The target was the secretion system C-terminal sorting domain-containing protein from Ignavibacteriales.

Target sequence: MYAVLDQENAITEIHEDNNKGYNILGVSPVLGLEDAANILPEDYALYQSYPNPFNPSTTIKYSIPNSDIVNIKVFDILGREVAVLLNEYKPAGTYNIEFNASRFASGVYFYQLHSGNFVETKKMVLLK

Starting minibinder sequence: SSSKEDIRKAFEKLEEAYDKDPEEFIEAIKDFYNAALGDIGDEDIEEIIEALEEDPDYKERQYNFLKAIFKSAMKDNS

In silico complex, binder last:
């Protein structure tokens, strides 16, 4: 569900309305309050993976406020790229992606998100 | 403590150590991890020592990886 509020001091996209008349309010009695559309994040975020430590899988949560290519890579302690978890276009939103480290040795790893100009790296610990 | 100033000083040490003895470079890497991402263990240090001797691309790769972490740490992530 998408709606655009034309206010000089606020840039808020809280609803998505696929109706061609973008002047339609995002709420009507027929639609109810089932606002199931993606809630657009206001900022980029890379969250701490969970579980951590992990064995052998962990989930990486991230948010992007703009639709763009999202790249997520895993590095080892030597700065070697050991996995590419994601390298594709994603609509703005909040996502989860799983890292399965069954083939990796116990140790410290780093996951790095790159999207637009946003770059962030976090640590995760594999304990088999 | 992992303040931005601590991370910056650790990165400057890494830059200065880039062309110095292997022991100084390894110590600078260890200090940078401690400041920015948390401690690394003896097994990790052994891997770094081996890579420094055996992998001609390691030093530049490691530096570039840590530089990206440094840049991220110096900027707001919002």
């Amino acid at each position: 569900m998408y709606a655009v509020l034309d206010q000089e001091n606020a840039i808020t996209e809280i609803h998505e309305d696929n109706n061609k008349g973008y002047n339609i309010l995002g709420v009507s009695p027929v639609l109810g309050l089932e606002d199931a559309a993606n809630i657009l994040p206001e900022d980029y975020a890379l969250y701490q993976s969970y579980p951590n430590p992990f064995n052998p899988s962990t989930t990486i949560k991230y948010s992007i406020p703009n639709s763009d290519i999202v790249n997520i890579k895993v590095f080892d302690i030597l700065g070697r790229e050991v996995a590419v978890l994601l390298n594709e276009y994603k609509p703005a939103g909040t996502y989860n992606i799983e890292f399965n480290a069954s083939r990796f040795a116990s140790g410290v790893y780093f996951y790095q998100l790159h999207s637009g100009n946003f770059v962030e790296t976090k640590k995760m610990v594999l304990l088999k | 403590s992992s303040s931005k100033e601590d991370i910056r000083k650790a990165f400057e040490k890494l830059e200065e150590a880039y062309d110095k003895d292997p022991e100084e470079f390894i110590e600078a890497i260890k200090d940078f991890y401690n400041a920015a991402l948390g401690d690394i263990g003896d097994e990790d240090i052994e891997e770094i020592i081996e890579a420094l001797e055996e992998d001609p691309d390691y030093k530049e790769r490691q530096y570039n990886f840590l530089k990206a972490i440094f840049k991220s740490a110096m900027k707001d992530n919002s």

All structures and binding outcomes described here were computed predictions rather than measurements.

## Variant 1: Ala51, Phe65 and Lys75

The starting binder, which served as the first baseline, received Ala51 to Tyr, Phe65 to Leu and Lys75 to Arg. Ala51 in helix 3 had touched target Leu78, Phe65 in helix 4 had rested against target Phe75, Gly79 and Phe110, and loop residue Lys75 had no steady partner. With these changes, predicted engagement was severely impaired. The binder could not be placed reliably, so no contacts were available to apportion the loss.

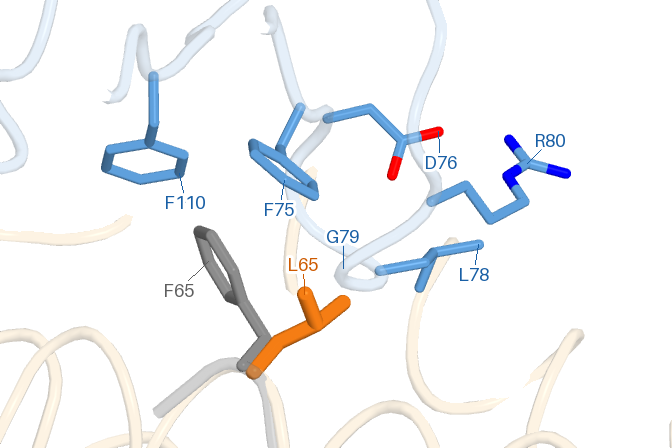
Phe65 to Leu, laid onto the earlier pose near target Phe75, Gly79 and Phe110, with the old side chain gray, the new one orange and target residues blue. Dashes in these pictures mark polar contacts in a single prediction; a bond that most other predictions lack is treated as absent in the text.

## Variant 2: Asp57, Gln62 and Phe65

Phe65 to Leu was next combined with Asp57 to Glu, at a loop position without stable target contact, and Gln62 to Leu, where helix 4 had touched target Leu78. Predicted affinity was greatly lowered. Leu65 kept the phenylalanine's partners and added target Thr121, but Leu62 only grazed Leu78, and binder Arg61 lost its hydrogen bond to that residue's backbone. Suspicion fell on the change shared with variant 1, although neither variant isolated it.

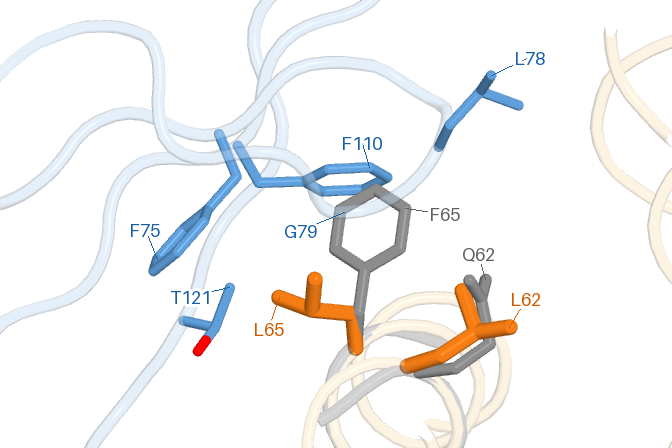
Phe65 to Leu and Gln62 to Leu, with target Phe75, Leu78, Gly79, Phe110 and Thr121.

## Variant 3: Asp39

Asp39 to Gln altered a binder loop residue that had brushed target Lys123. When it was introduced, predicted affinity fell. Gln39 found no steady partner, and binder Arg61 lost its hold on target Leu78, Gly79 and Arg80. Removing a negative charge near the lysine may have cost a useful attraction.

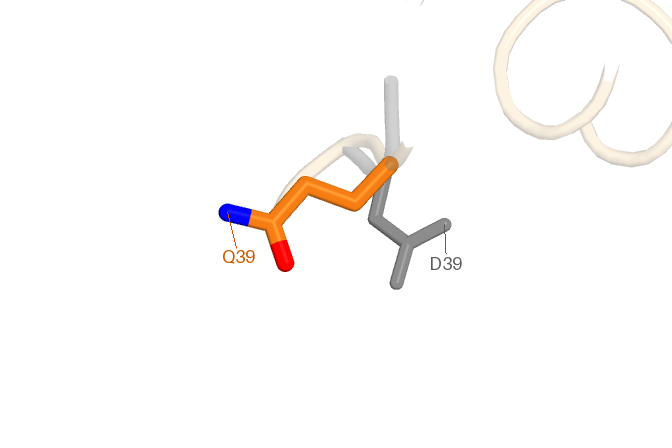
Asp39 to Gln, with no target residue close enough to draw.

## Variant 4: Lys13

Lys13 to Asn affected a site in binder helix 1 that had no lasting target contact. The modelled interface bound about as well as before, probably because Asn13 also stayed clear of the target. The starting design remained the baseline.

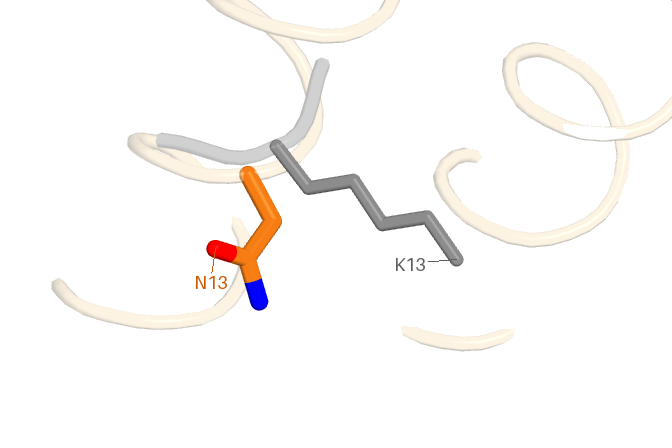
Lys13 to Asn, with no target residue nearby.

## Variant 5: Lys75

Lys75 to Arg was then made alone, replacing a binder lysine that had lacked a steady partner. Its predicted effect on binding was negligible, and it was not kept. Arg75 reached target Asn117 and Val119, apparently too lightly to matter.

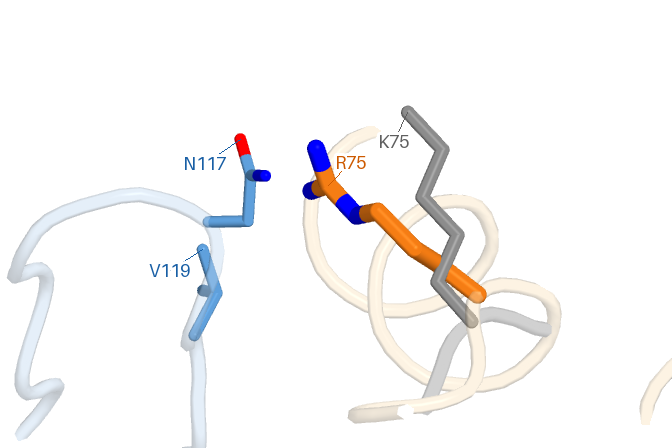
Lys75 to Arg, beside target Asn117 and Val119.

## Variant 6: Ile48, Arg61 and Ser72

This variant joined Ile48 to Val in helix 3 with Arg61 to Tyr and Ser72 to Ala in helix 4. Ile48 had touched target Leu78, while Arg61 and Ser72 had hydrogen-bonded to the target backbone at Leu78 and Val119, respectively. Computed affinity was sharply diminished.

In a shifted pose, Val48 still met Leu78, Tyr61 bonded instead to the backbone of target Gly79, and Ala72 touched Val119 without a hydroxyl to bond with it. Disturbed hydrogen bonding was a plausible cause, but no single change could be blamed.

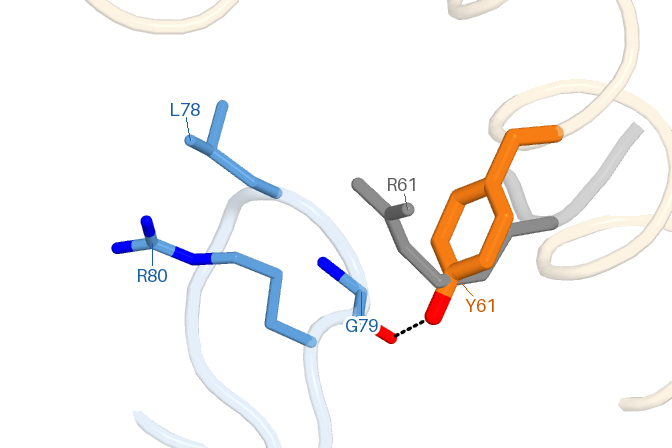
Arg61 to Tyr, with target Leu78, Gly79 and Arg80.

## Variant 7: Ile40

Ile40 to His replaced a binder loop residue that had lain against target Ile77. Once the binder took on histidine, its expected engagement was strongly impaired. No dependable pose emerged, though a polar ring plausibly suited this hydrophobic contact less well than an aliphatic side chain.

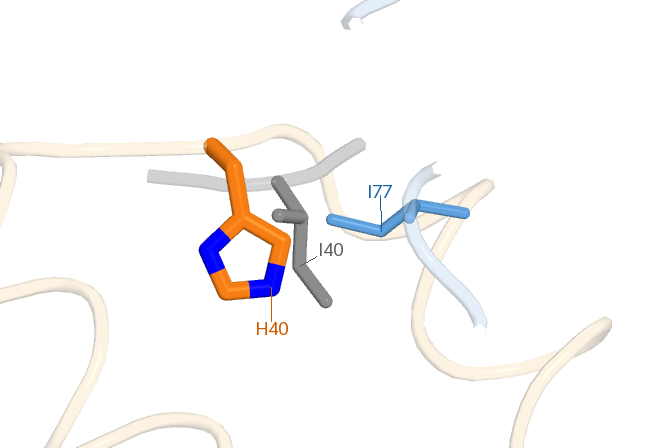
Ile40 to His, next to target Ile77.

## Variant 8: Ala51, Gln62 and Lys75

Ala51 to Tyr, Gln62 to Leu and Lys75 to Arg were applied together. The first two binder positions had touched target Leu78, and the third had no stable contact. Relative to the baseline, predicted affinity was raised, and all three changes were carried forward.

The pose shifted, with Tyr51 hydrogen-bonding to target Arg80 and binder Glu47 forming a salt bridge to the same residue. Arg75 bonded to the backbone of target Val119 and paired with target Glu120, while Leu62 only skimmed Leu78. These polar contacts may have outweighed some lost packing on target Ile77 and Phe110, although no change could be credited alone. All three had appeared in variant 1 or 2, which further implicated Phe65 to Leu in those losses.

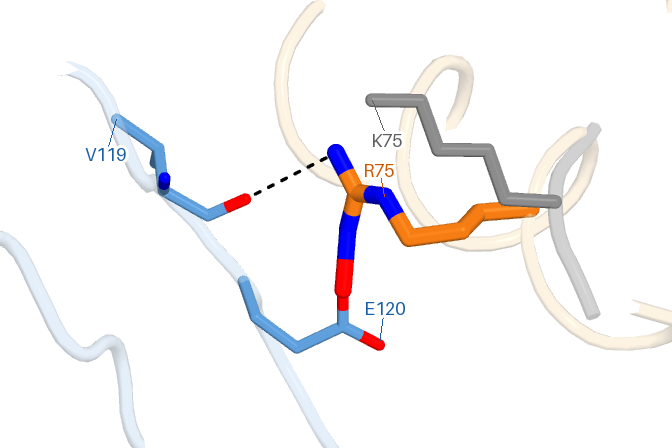
Lys75 to Arg, with target Val119 and Glu120.

## Variant 9: Ser72

Ser72 to Arg was made in the new baseline, where the serine had hydrogen-bonded to the backbone of target Thr121. Predicted affinity fell steeply. Arg72 lay against target Lys122 and lacked that bond. As the alanine in variant 6 had also lost a backbone bond, the position seemed to favor a small hydrogen-bonding group beside the target strand.

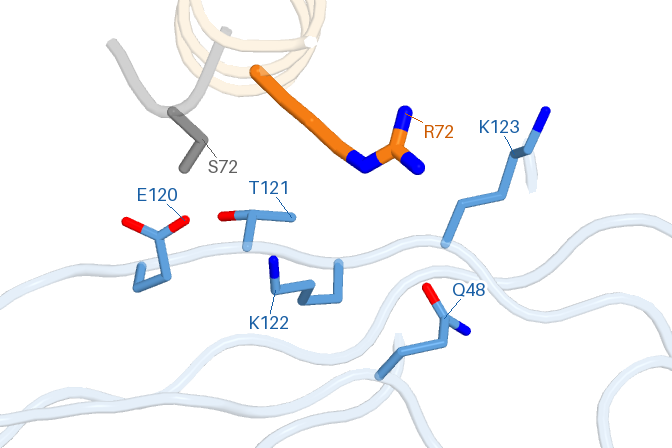
Ser72 to Arg, near target Glu120, Thr121, Lys122 and Lys123.

## Variant 10: Tyr33

Tyr33 to Gln changed a helix 2 residue that had both pressed against target Ile77 and hydrogen-bonded to its backbone. The resulting interface was predicted to bind worse. Gln33 scarcely reached Ile77, suggesting that a shorter, flexible side chain could not reproduce the ring's packing or the placement of its hydroxyl.

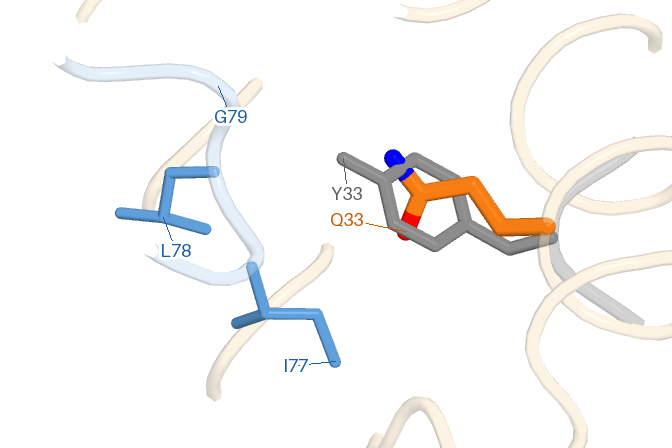
Tyr33 to Gln, with target Ile77, Leu78 and Gly79.

## Variant 11: Lys4, Asp42 and Lys67

Lys4 to Val in helix 1, Asp42 to Glu in a loop and Lys67 to Arg in helix 4 all involved binder sites without persistent target contacts. Their computed effect on binding was essentially null, and they were not retained. The replacements likewise made no steady contacts, which probably explained the tolerance.

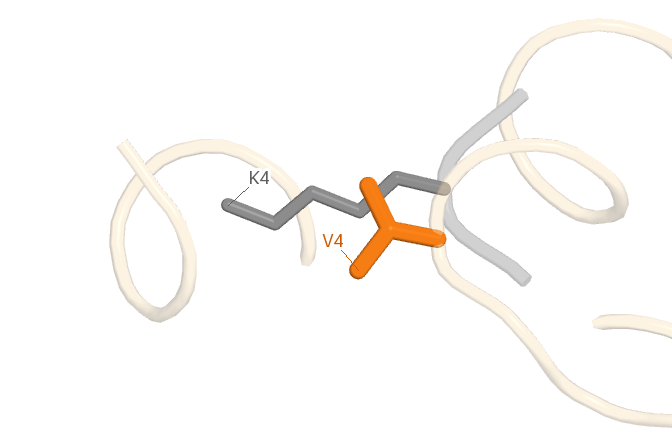
Lys4 to Val, with no target residue within drawing range.

## Variant 12: Phe65

Phe65 to Ala removed the binder ring that had covered target Phe75, Gly79 and Phe110. Predicted affinity was greatly diminished versus the baseline, and the binder's placement became uncertain. A methyl group was presumably far too small to cover this aromatic patch.

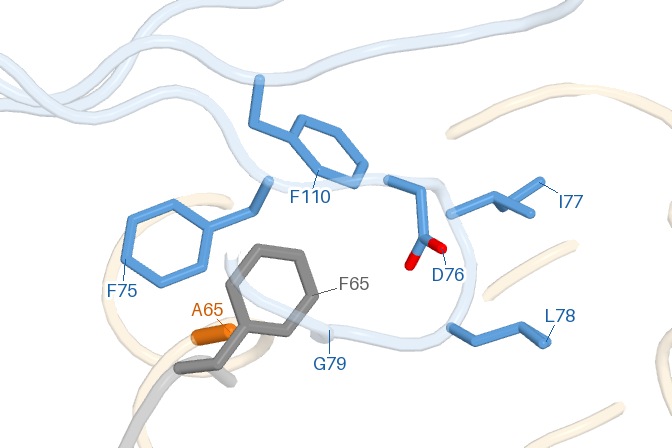
Phe65 to Ala, among target residues including Phe75, Gly79 and Phe110.

## Variant 13: Ala68

Ala68 to Leu enlarged a helix 4 residue that had made glancing contact with target Gln112 and Thr121. With leucine, modelled engagement was severely impaired. Leu68 touched the same residues just as lightly, so the contacts did not explain the loss.

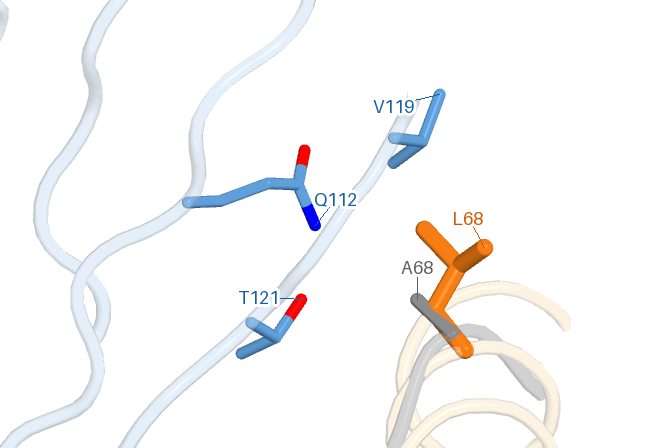
Ala68 to Leu, near target Gln112, Val119 and Thr121.

## Variant 14: Ile29

Ile29 to Ser altered a helix 2 position with no steady target partner. Predicted affinity was raised, and the change joined the baseline.

Ser29 made no steady contact either, but the pose moved. Binder Tyr33 regained target Phe110, binder Leu37 reached target Thr121, and the backbone of binder Asp39 hydrogen-bonded to target Lys123. Losses included the salt bridge from binder Glu47 to target Arg80. The benefit therefore appeared indirect, perhaps arising from a resettling of helix 2.

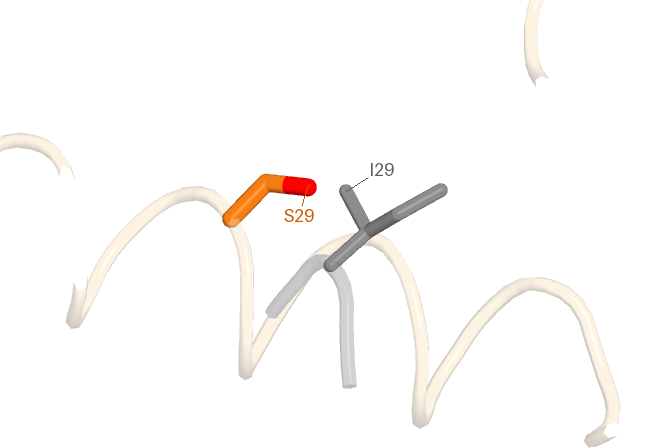
Ile29 to Ser, with no target residue close enough to show.

## Variant 15: Phe65

Phe65 to Leu was now tested alone, in a baseline whose ring still met target Phe75, Gly79 and Phe110. Computed affinity fell sharply. Leu65 kept the first two contacts but lost Phe110, and binder Leu37 parted from target Thr121. Together with the earlier leucine and alanine variants, this suggested that the site needed a broad aromatic face as well as hydrophobicity.

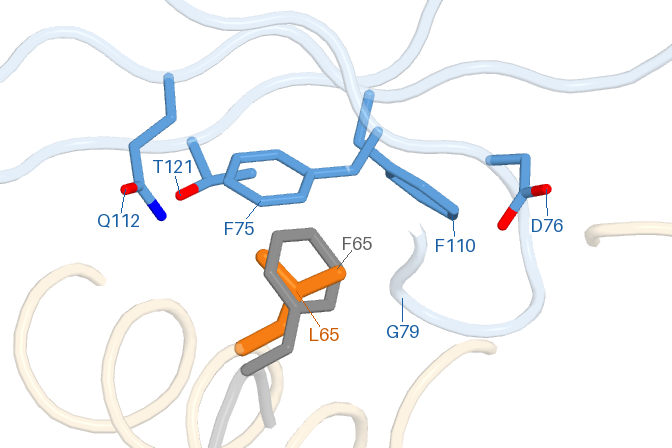
Phe65 to Leu, with target residues including Phe75, Gly79, Phe110 and Thr121.

## Variant 16: Ala36

Ala36 to Tyr placed a ring at a helix 2 site that had no regular target contact. The interface was predicted to bind much as before, and the baseline stood. Tyr36 reached target Phe110, but binder Tyr33 and Leu37 left it as the pose shifted, so the change seemed only to trade one set of contacts for another.

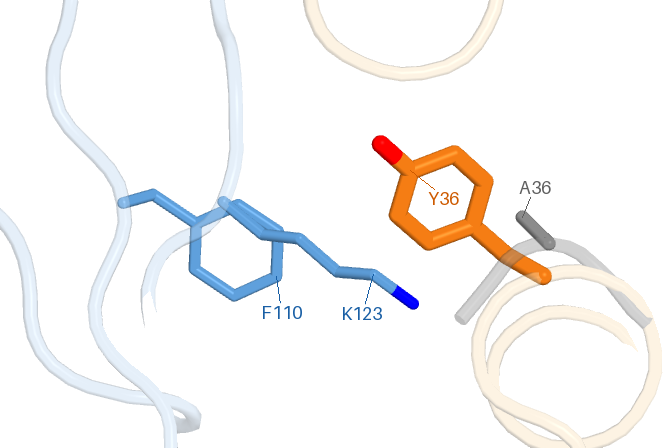
Ala36 to Tyr, with target Phe110 and Lys123.

## The resulting design

The best design was variant 14, which carried Ile29 to Ser, Ala51 to Tyr, Gln62 to Leu and Lys75 to Arg. It was predicted to bind far better than the starting binder, through a confidently modelled interface.

Final sequence: SSSKEDIRKAFEKLEEAYDKDPEEFIEASKDFYNAALGDIGDEDIEEIIEYLEEDPDYKERLYNFLKAIFKSAMRDNS

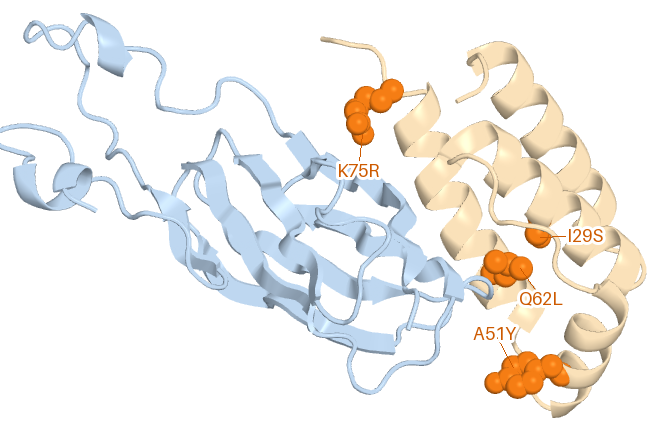
The whole final complex, with the target pale blue, the binder pale orange and side chains that differ from the start as orange spheres.

The predictions favored a binder that covered target Phe75 and Phe110 and the neighboring Ile77 to Gly79 loop with aromatic and aliphatic side chains. The clearest preference was for phenylalanine at binder position 65, supported by tyrosine at 33 and a hydrophobic residue such as isoleucine at 40. Binder Leu37, Leu52 and Leu62 extended this packing.

Around that patch, the predictions favored hydrogen bonds to the target backbone, made by binder Tyr33, Arg61, Ser72 and Arg75, and complementary charges, with Asp39 near target Lys123 and Arg75 against target Glu120. Arg75 improved the prediction only in company with Tyr51 and Leu62, whereas serine at 29 helped without steady contact of its own. The changes to avoid, on this computed evidence, were removing the rings at 33 or 65, placing histidine at 40, neutralizing Asp39, and adding bulk at 68 or 72.